# Reading a nanobody interface on a PIN domain protein

The starting design is a 122-residue nanobody that lies across a largely helical face of its target, a PIN domain-containing protein from the DPANN group. Every effect reported here rests on a predicted structure and a computed assessment of its interface, not on measurement.

Target sequence: MDLVIDANILFAALIKKGKTEELLFKDNLHIFAPEFIFEEFEKYSSLILEKTERSKEEFEKLIEILRKRIKIISSEETEEYLIEAIKICPDKKDTDYFALALKMNCAIWSNDNTIKAKQNRIDIYSTEDLMKLI

Starting nanobody: QVQLVESGGGVVQAGGSLRLSCAASGSILFIITAAWYRQAPGNVRRLVAAIRSSRGGRNYEDSVRGRFTISRDNAENTVSLQMNSLKPEDTAIYYCNVKALLTATLESENSWGQGTQVTVSS

Modelled complex:
Amino acid sequence: MDLVIDANILFAALIKKGKTEELLFKDNLHIFAPEFIFEEFEKYSSLILEKTERSKEEFEKLIEILRKRIKIISSEETEEYLIEAIKICPDKKDTDYFALALKMNCAIWSNDNTIKAKQNRIDIYSTEDLMKLI
Amino acid sequence: QVQLVESGGGVVQAGGSLRLSCAASGSILFIITAAWYRQAPGNVRRLVAAIRSSRGGRNYEDSVRGRFTISRDNAENTVSLQMNSLKPEDTAIYYCNVKALLTATLESENSWGQGTQVTVSS
Repeated sequence: MDLVIDANILFAALIKKGKTEELLFKDNLHIFAPEFIFEEFEKYSSLILEKTERSKEEFEKLIEILRKRIKIISSEETEEYLIEAIKICPDKKDTDYFALALKMNCAIWSNDNTIKAKQNRIDIYSTEDLMKLI
Repeated sequence: QVQLVESGGGVVQAGGSLRLSCAASGSILFIITAAWYRQAPGNVRRLVAAIRSSRGGRNYEDSVRGRFTISRDNAENTVSLQMNSLKPEDTAIYYCNVKALLTATLESENSWGQGTQVTVSS
């Protein structure tokens, strides 16, 4: 199963152990993210570091593992999908995630009820939804 | 800590081309922004070209627009400046500047290269 991961899903895994981390390491899940996710990491890095329950050693080790687990897709590879993504995306800041989901023809992994409720072009799987499907 | 190594400078005749490269090394998670600056003799360092990782992220000084192209290679952690139709006025030391997220902290670090000389003869 191919999935585009929402930034908040990844932040939750960096903050504490839980079901999100367990799902990230499932071999039958193939996790993709747009390059835009790194702008969100820069924006929220202080908050993530403040909230994390992980030691510095665990945090760094998890980052290294996630780099290998998550395939980052460049902005250039999703560029041709941006016009359609803008039309269907409820919030313009999610455009890069929708463009990637269109390119990959896959769902977005997100706990955001707004994007789930406000459009039906792209399937939105919550963490709970994924636990039931796999 | 991020370390930057510039290459590709040299001497070229007016109208010629050069390609500058900046290789970033260290515990880099991702390059957020990169830029090339230049400093001509007796002048301050000025922006030439910049690239951000997100959409619409290329910016150029007016005097180089259409002649210079900045690019980035995510897999190699490199930034390049293709310089075409070079003029004597382009003679300067060219510096790479990179803002990168660090793997250990998820914090950004802004780093500078030591510069590479470009000399355009008439």

Numbering is sequential along each chain and follows no antibody scheme. Substitutions always refer to the binder.

In CDR1, L29, F30 and I32 gather around target F38. In CDR2, S54 hydrogen-bonds to target E39, while R55 and R58 form salt bridges with target D96 and E76. Framework R72 and N74 engage target E35. In CDR3, K99, L101 and S108 meet target E42, and L106 rests against target F41, F59 and I63.

## Trial 1: R55N and S108Y

The R55N and S108Y substitutions sharply reduce predicted affinity for the target. They remove the arginine that pairs with target D96 and the serine that hydrogen-bonds to target E42. The variant cannot be placed reliably, so we cannot tell which change matters more.

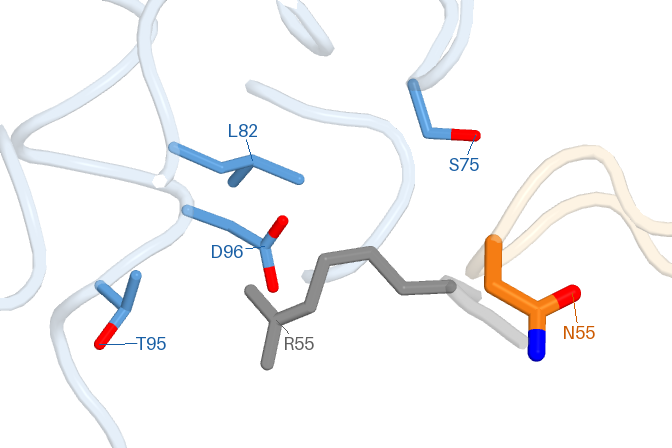
R55N near target S75, L82, T95 and D96, with the old side chain in gray, the new one in orange and target residues in blue. These views use one predicted model apiece and draw its polar contacts as dashes; the description keeps to bonds found in a majority of the models.

## Trial 2: S54Y and A104N

Against the target, S54Y with A104N makes for a worse binder in the prediction. Y54 spreads over target E35, F36, E39, S75 and D96, trading the serine's hydrogen bond to E39 for one to D96. In CDR3, N104 leans on target E60, which alanine only grazed. These broader contacts do not explain the decline, and the starting design remains the running best.

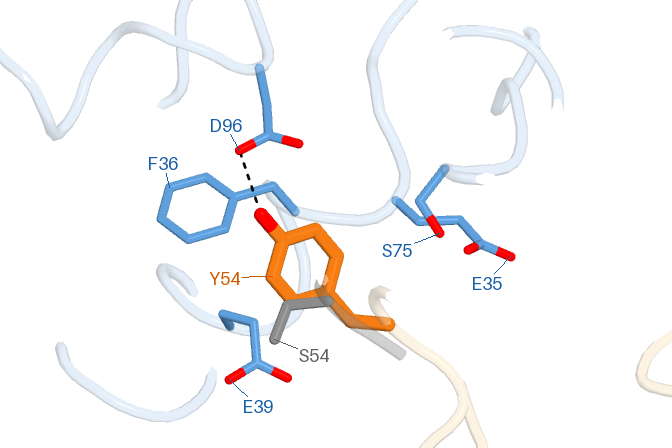
S54Y with target E35, F36, E39, S75 and D96.

## Trial 3: S54K and R55N

Here S54K and R55N are examined. Predicted binding is diminished by them. K54 takes over the salt bridge to target D96, while N55 lies against target L82. Moving the positive charge one position along the loop apparently does not reproduce the original arrangement.

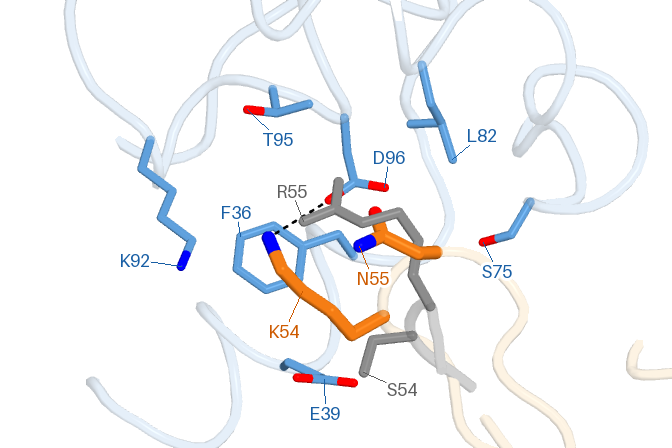
S54K and R55N with target F36, E39, L82 and D96.

## Trial 4: F30H and E107L

With F30H and E107L, modelled binding persists essentially unchanged. Histidine keeps the phenylalanine's contacts with target E35 and F38, and its polar ring adds a hydrogen bond to E35. CDR3 position 107 only skims the target with either side chain. The pair is not carried forward.

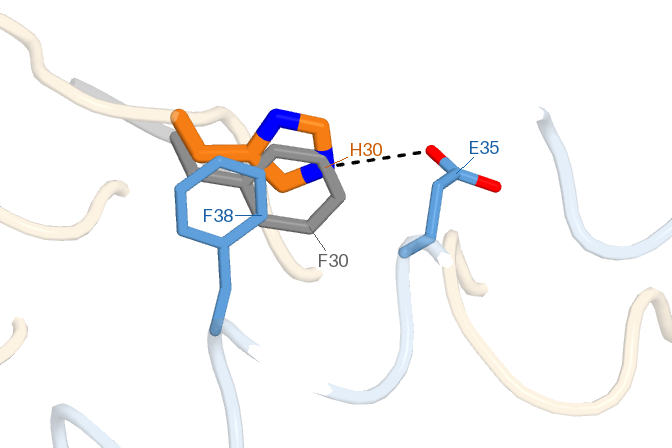
F30H beside target E35 and F38.

## Trial 5: S54D and L106F

For the S54D and L106F variant, the interface is predicted to bind worse. No dependable pose emerges. Aspartate would put a negative charge near target E39 and D96, a plausible liability, but the simultaneous enlargement of L106 against target F41, F59 and I63 prevents us from assigning blame.

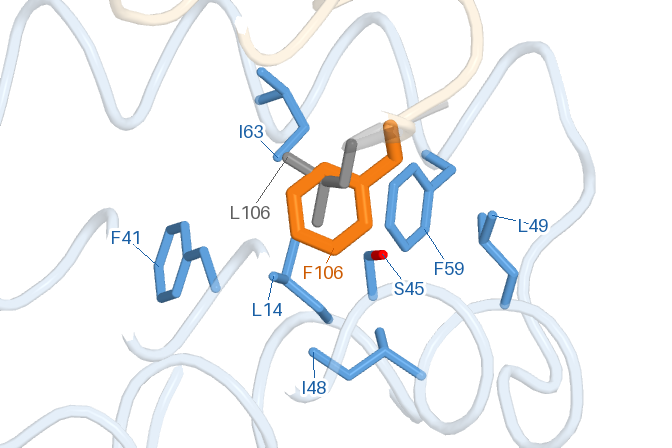
L106F with target F41, S45, L49, F59 and I63.

## Trial 6: I32M and L101G

Consider I32M and L101G. Relative to the running best, predicted affinity is lowered. Both original side chains cover target F38 and E42, whereas M32 keeps only E42 and G101 makes no lasting contact. The binder shifts, losing backbone hydrogen bonds to target S45 and S75 while gaining one to R67. This nonpolar pair may help seat the loops.

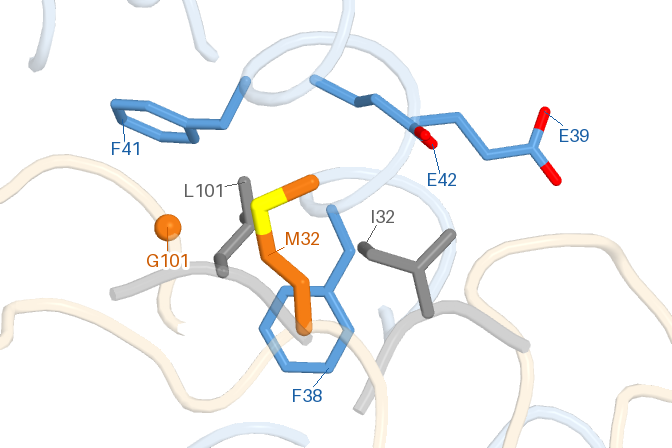
I32M and L101G with target F38, E39, F41 and E42.

## Trial 7: L29A and F30V

The L29A and F30V substitutions greatly reduce computed affinity. They shrink two CDR1 side chains that cover target F38 and also reach R67 and E35. Lost packing is a reasonable inference, although the variant's placement is too uncertain to confirm it.

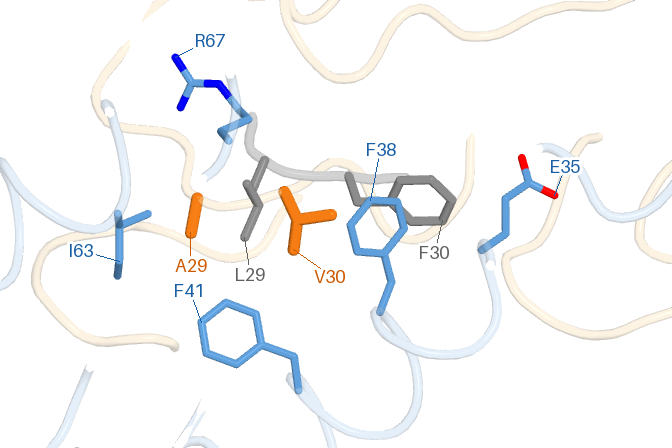
L29A and F30V with target E35, F38 and R67.

## Trial 8: R55V and T103R

R55V with T103R makes for a better predicted binder and becomes the running best. Valine gives up the salt bridge to target D96 but nestles among S75, T78, E79, L82 and D96, with its backbone hydrogen-bonded to D96. A compact nonpolar group may suit this hollow better than a long charged one.

In CDR3, T103 hardly met the target, while R103 approaches the like charge of target R67, which is no obvious advantage. Elsewhere, binder L29, I32 and S53 add packing, and hydrogen bonds to target S75 and E39 disappear. Neither substitution is tested alone, so the gain belongs to the pair.

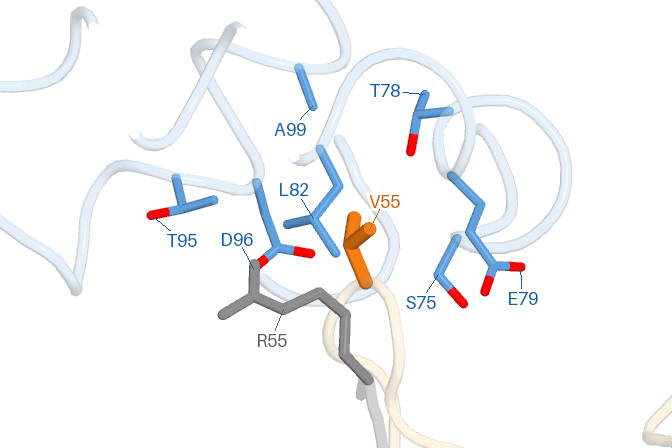
R55V among target S75, T78, E79, L82 and D96.

## Trial 9: L106F and E107L

Here L106F and E107L are examined together. Modelled binding is enhanced, and both are carried forward. In the preceding design, L106 contacts target F59 and I63. Phenylalanine extends this to F41, L49 and E60 and keeps the backbone hydrogen bond to S45, as expected of a larger ring filling a mostly hydrophobic patch. L107 stays peripheral, near target S45 and S46.

L106F also appeared in trial 5, so its partner substitution or the surrounding design evidently matters.

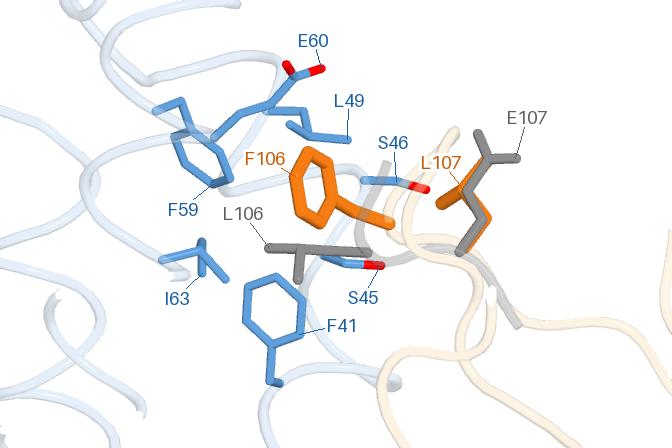
L106F and E107L with target F41, S45, S46, L49, F59 and I63.

## Trial 10: S53T and S54T

With S53T and S54T, predicted binding stays about level with the running best. Both threonines keep the serines' packing, on target E35 and F36 respectively. T53 adds a hydrogen bond to target E39 and T54 one to D96, yet these bring no clear return, perhaps because water already satisfies such polar groups. The serines stay.

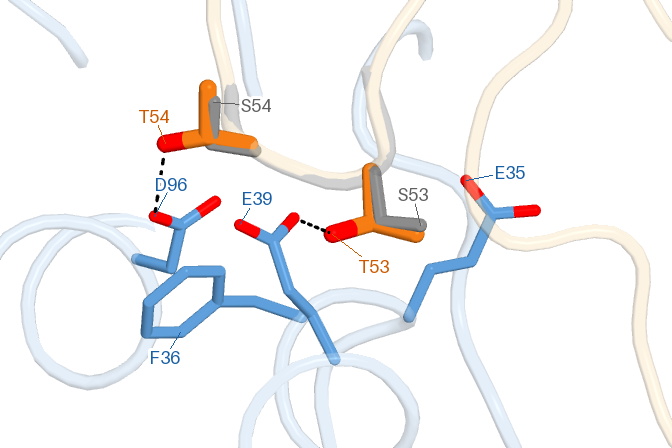
S53T and S54T with target E35, F36, E39 and D96.

## Trial 11: F30H and S53G

For the F30H and S53G variant, the interface is computed to bind better, giving a new running best. H30 again adds a hydrogen bond to target E35 while staying against F38. G53 exchanges the serine's packing on E35 for a backbone-to-backbone hydrogen bond with target F36, and neighboring S54 now bonds to target D96.

Glycine may let CDR2 approach more closely. F30H was part of a neutral pair in trial 4, which hints at a role for S53G, but that comparison involves a different background.

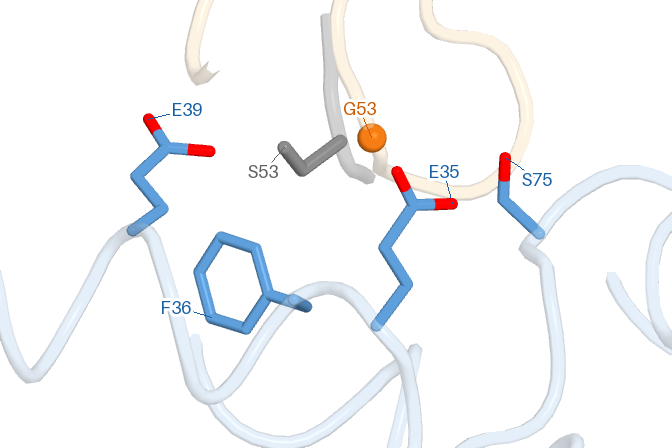
S53G with target E35, F36, E39 and S75.

## Trial 12: R52Y and S108H

Consider R52Y and S108H. Predicted affinity is lowered substantially, and the running best stands. In that design, CDR2 R52 forms a salt bridge with target E39, which the neutral tyrosine only brushes. The G53 bond to target F36 and the S54 bond to D96 also go. Since H108 preserves the serine's contacts with target E42, the lost arginine is the likelier cause.

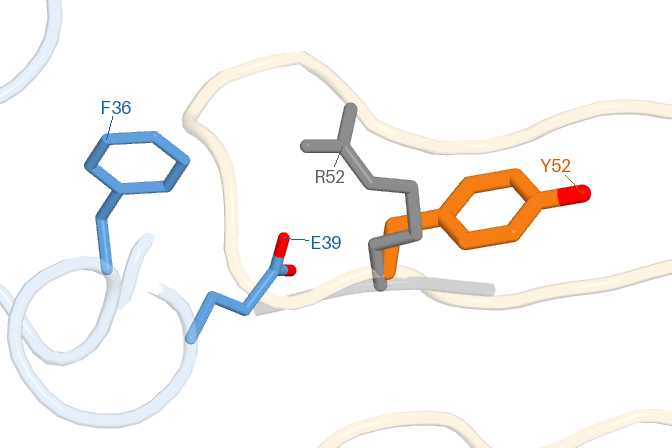
R52Y beside target F36 and E39.

## Trial 13: V55F and F106E

The V55F and F106E substitutions severely reduce expected affinity, and no trustworthy pose is found. Phenylalanine may be too bulky for the valine's place by target T78 and L82. Glutamate would bring a charge into the greasy patch of target F41, L49, F59 and I63. Either could account for the result.

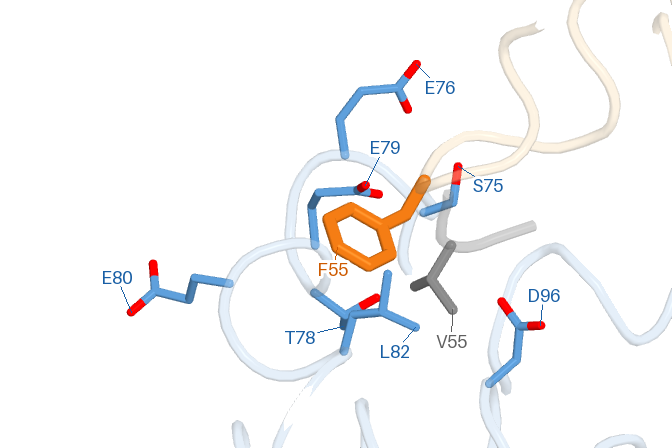
V55F, laid onto the earlier design's pose, with target S75, T78, E79, L82 and D96.

## Trial 14: V55N and L101W

V55N with L101W makes for a much worse binder in the model. Asparagine keeps only a glancing contact with target S75, abandoning T78, L82 and D96. W101 retains the leucine's contacts with target F41 and E42 and adds S45, but binder I32 leaves target F38 and E39, and G53 loses its bond to F36. The polar residue may fit poorly at 55, or the large ring may displace the loops.

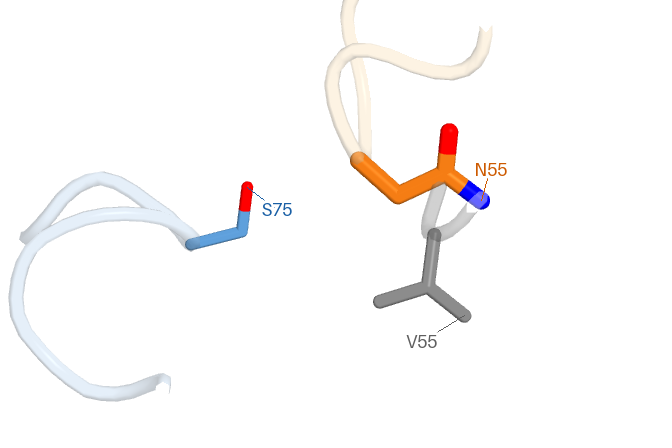
V55N near target S75, with the old binder laid onto the new pose.

## Trial 15: L29K and L107Q

Here L29K and L107Q are examined. Predicted binding is strongly diminished. L29 lies against target R67, where lysine could be repelled, and L107 rests on target S46. With the variant's position unresolved, repulsion remains a hypothesis.

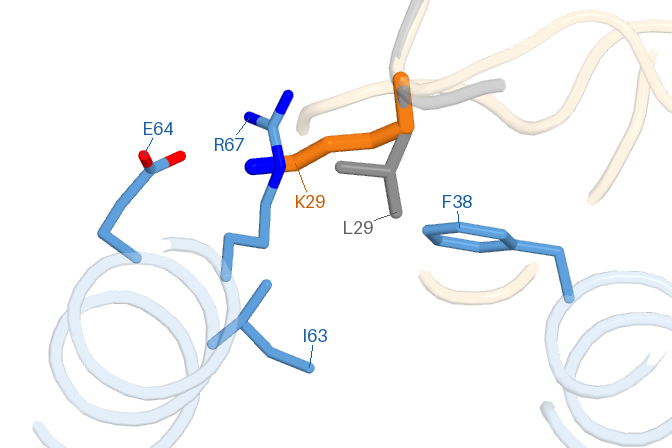
L29K, laid onto the earlier design's pose, with target F38, I63, E64 and R67.

## Trial 16: R52P and L107M

With R52P and L107M, modelled binding deteriorates markedly. Proline loses the salt bridge to target E39 and holds no stable contact, while M107 reaches target L49 in place of S46. As in trial 12, the G53 and S54 bonds to target F36 and D96 vanish, suggesting that R52 helps position CDR2.

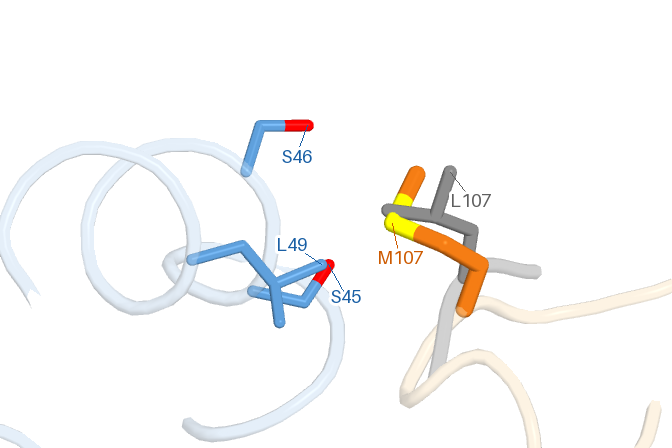
L107M with target S45, S46 and L49.

## The resulting design

The overall best is the trial 11 design, carrying F30H, S53G, R55V, T103R, L106F and E107L. It is predicted to bind far better than the start, and its interface is modelled with confidence. In this complex, binder R103 also forms a salt bridge with target E64, though it remains near R67.

Final nanobody: QVQLVESGGGVVQAGGSLRLSCAASGSILHIITAAWYRQAPGNVRRLVAAIRGSVGGRNYEDSVRGRFTISRDNAENTVSLQMNSLKPEDTAIYYCNVKALLRATFLSENSWGQGTQVTVSS

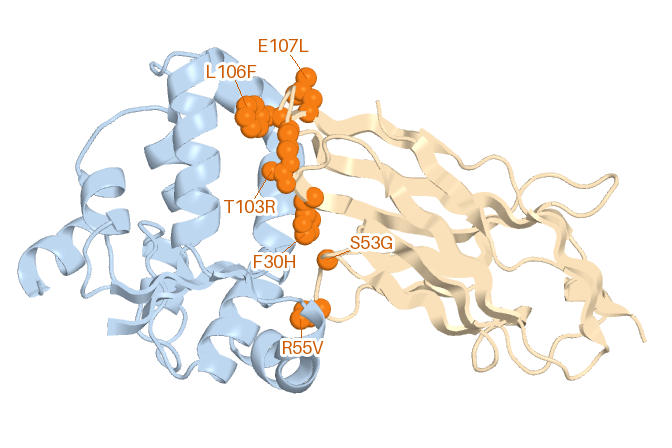
The whole final complex, with the target in pale blue, the binder in pale orange and side chains that differ from the start as orange spheres.

## What this target wants from a binder

The predictions favor nonpolar side chains at two sites: a compact valine at binder position 55, by target T78 and L82, and a phenylalanine at 106, against target F41, L49, F59 and I63. Between them, they favor keeping binder L29, I32 and L101, with a ring at 30 over target F38.

The target's acidic residues are met by binder R52 at E39, R58 and R72 at E76, and H30, R72 and N74 at E35. Small CDR2 residues also suit the models, with G53 bonding to the backbone of target F36 and S54 to D96. Binder S108 supplies a hydrogen bond to target E42.

Because every substitution came with a partner, the warnings are provisional. The predictions disfavor replacing R52, stripping side-chain bulk from 29, 30 or 101, placing bulky or charged residues at 54, using asparagine or phenylalanine at 55, and introducing lysine at 29 or glutamate at 106.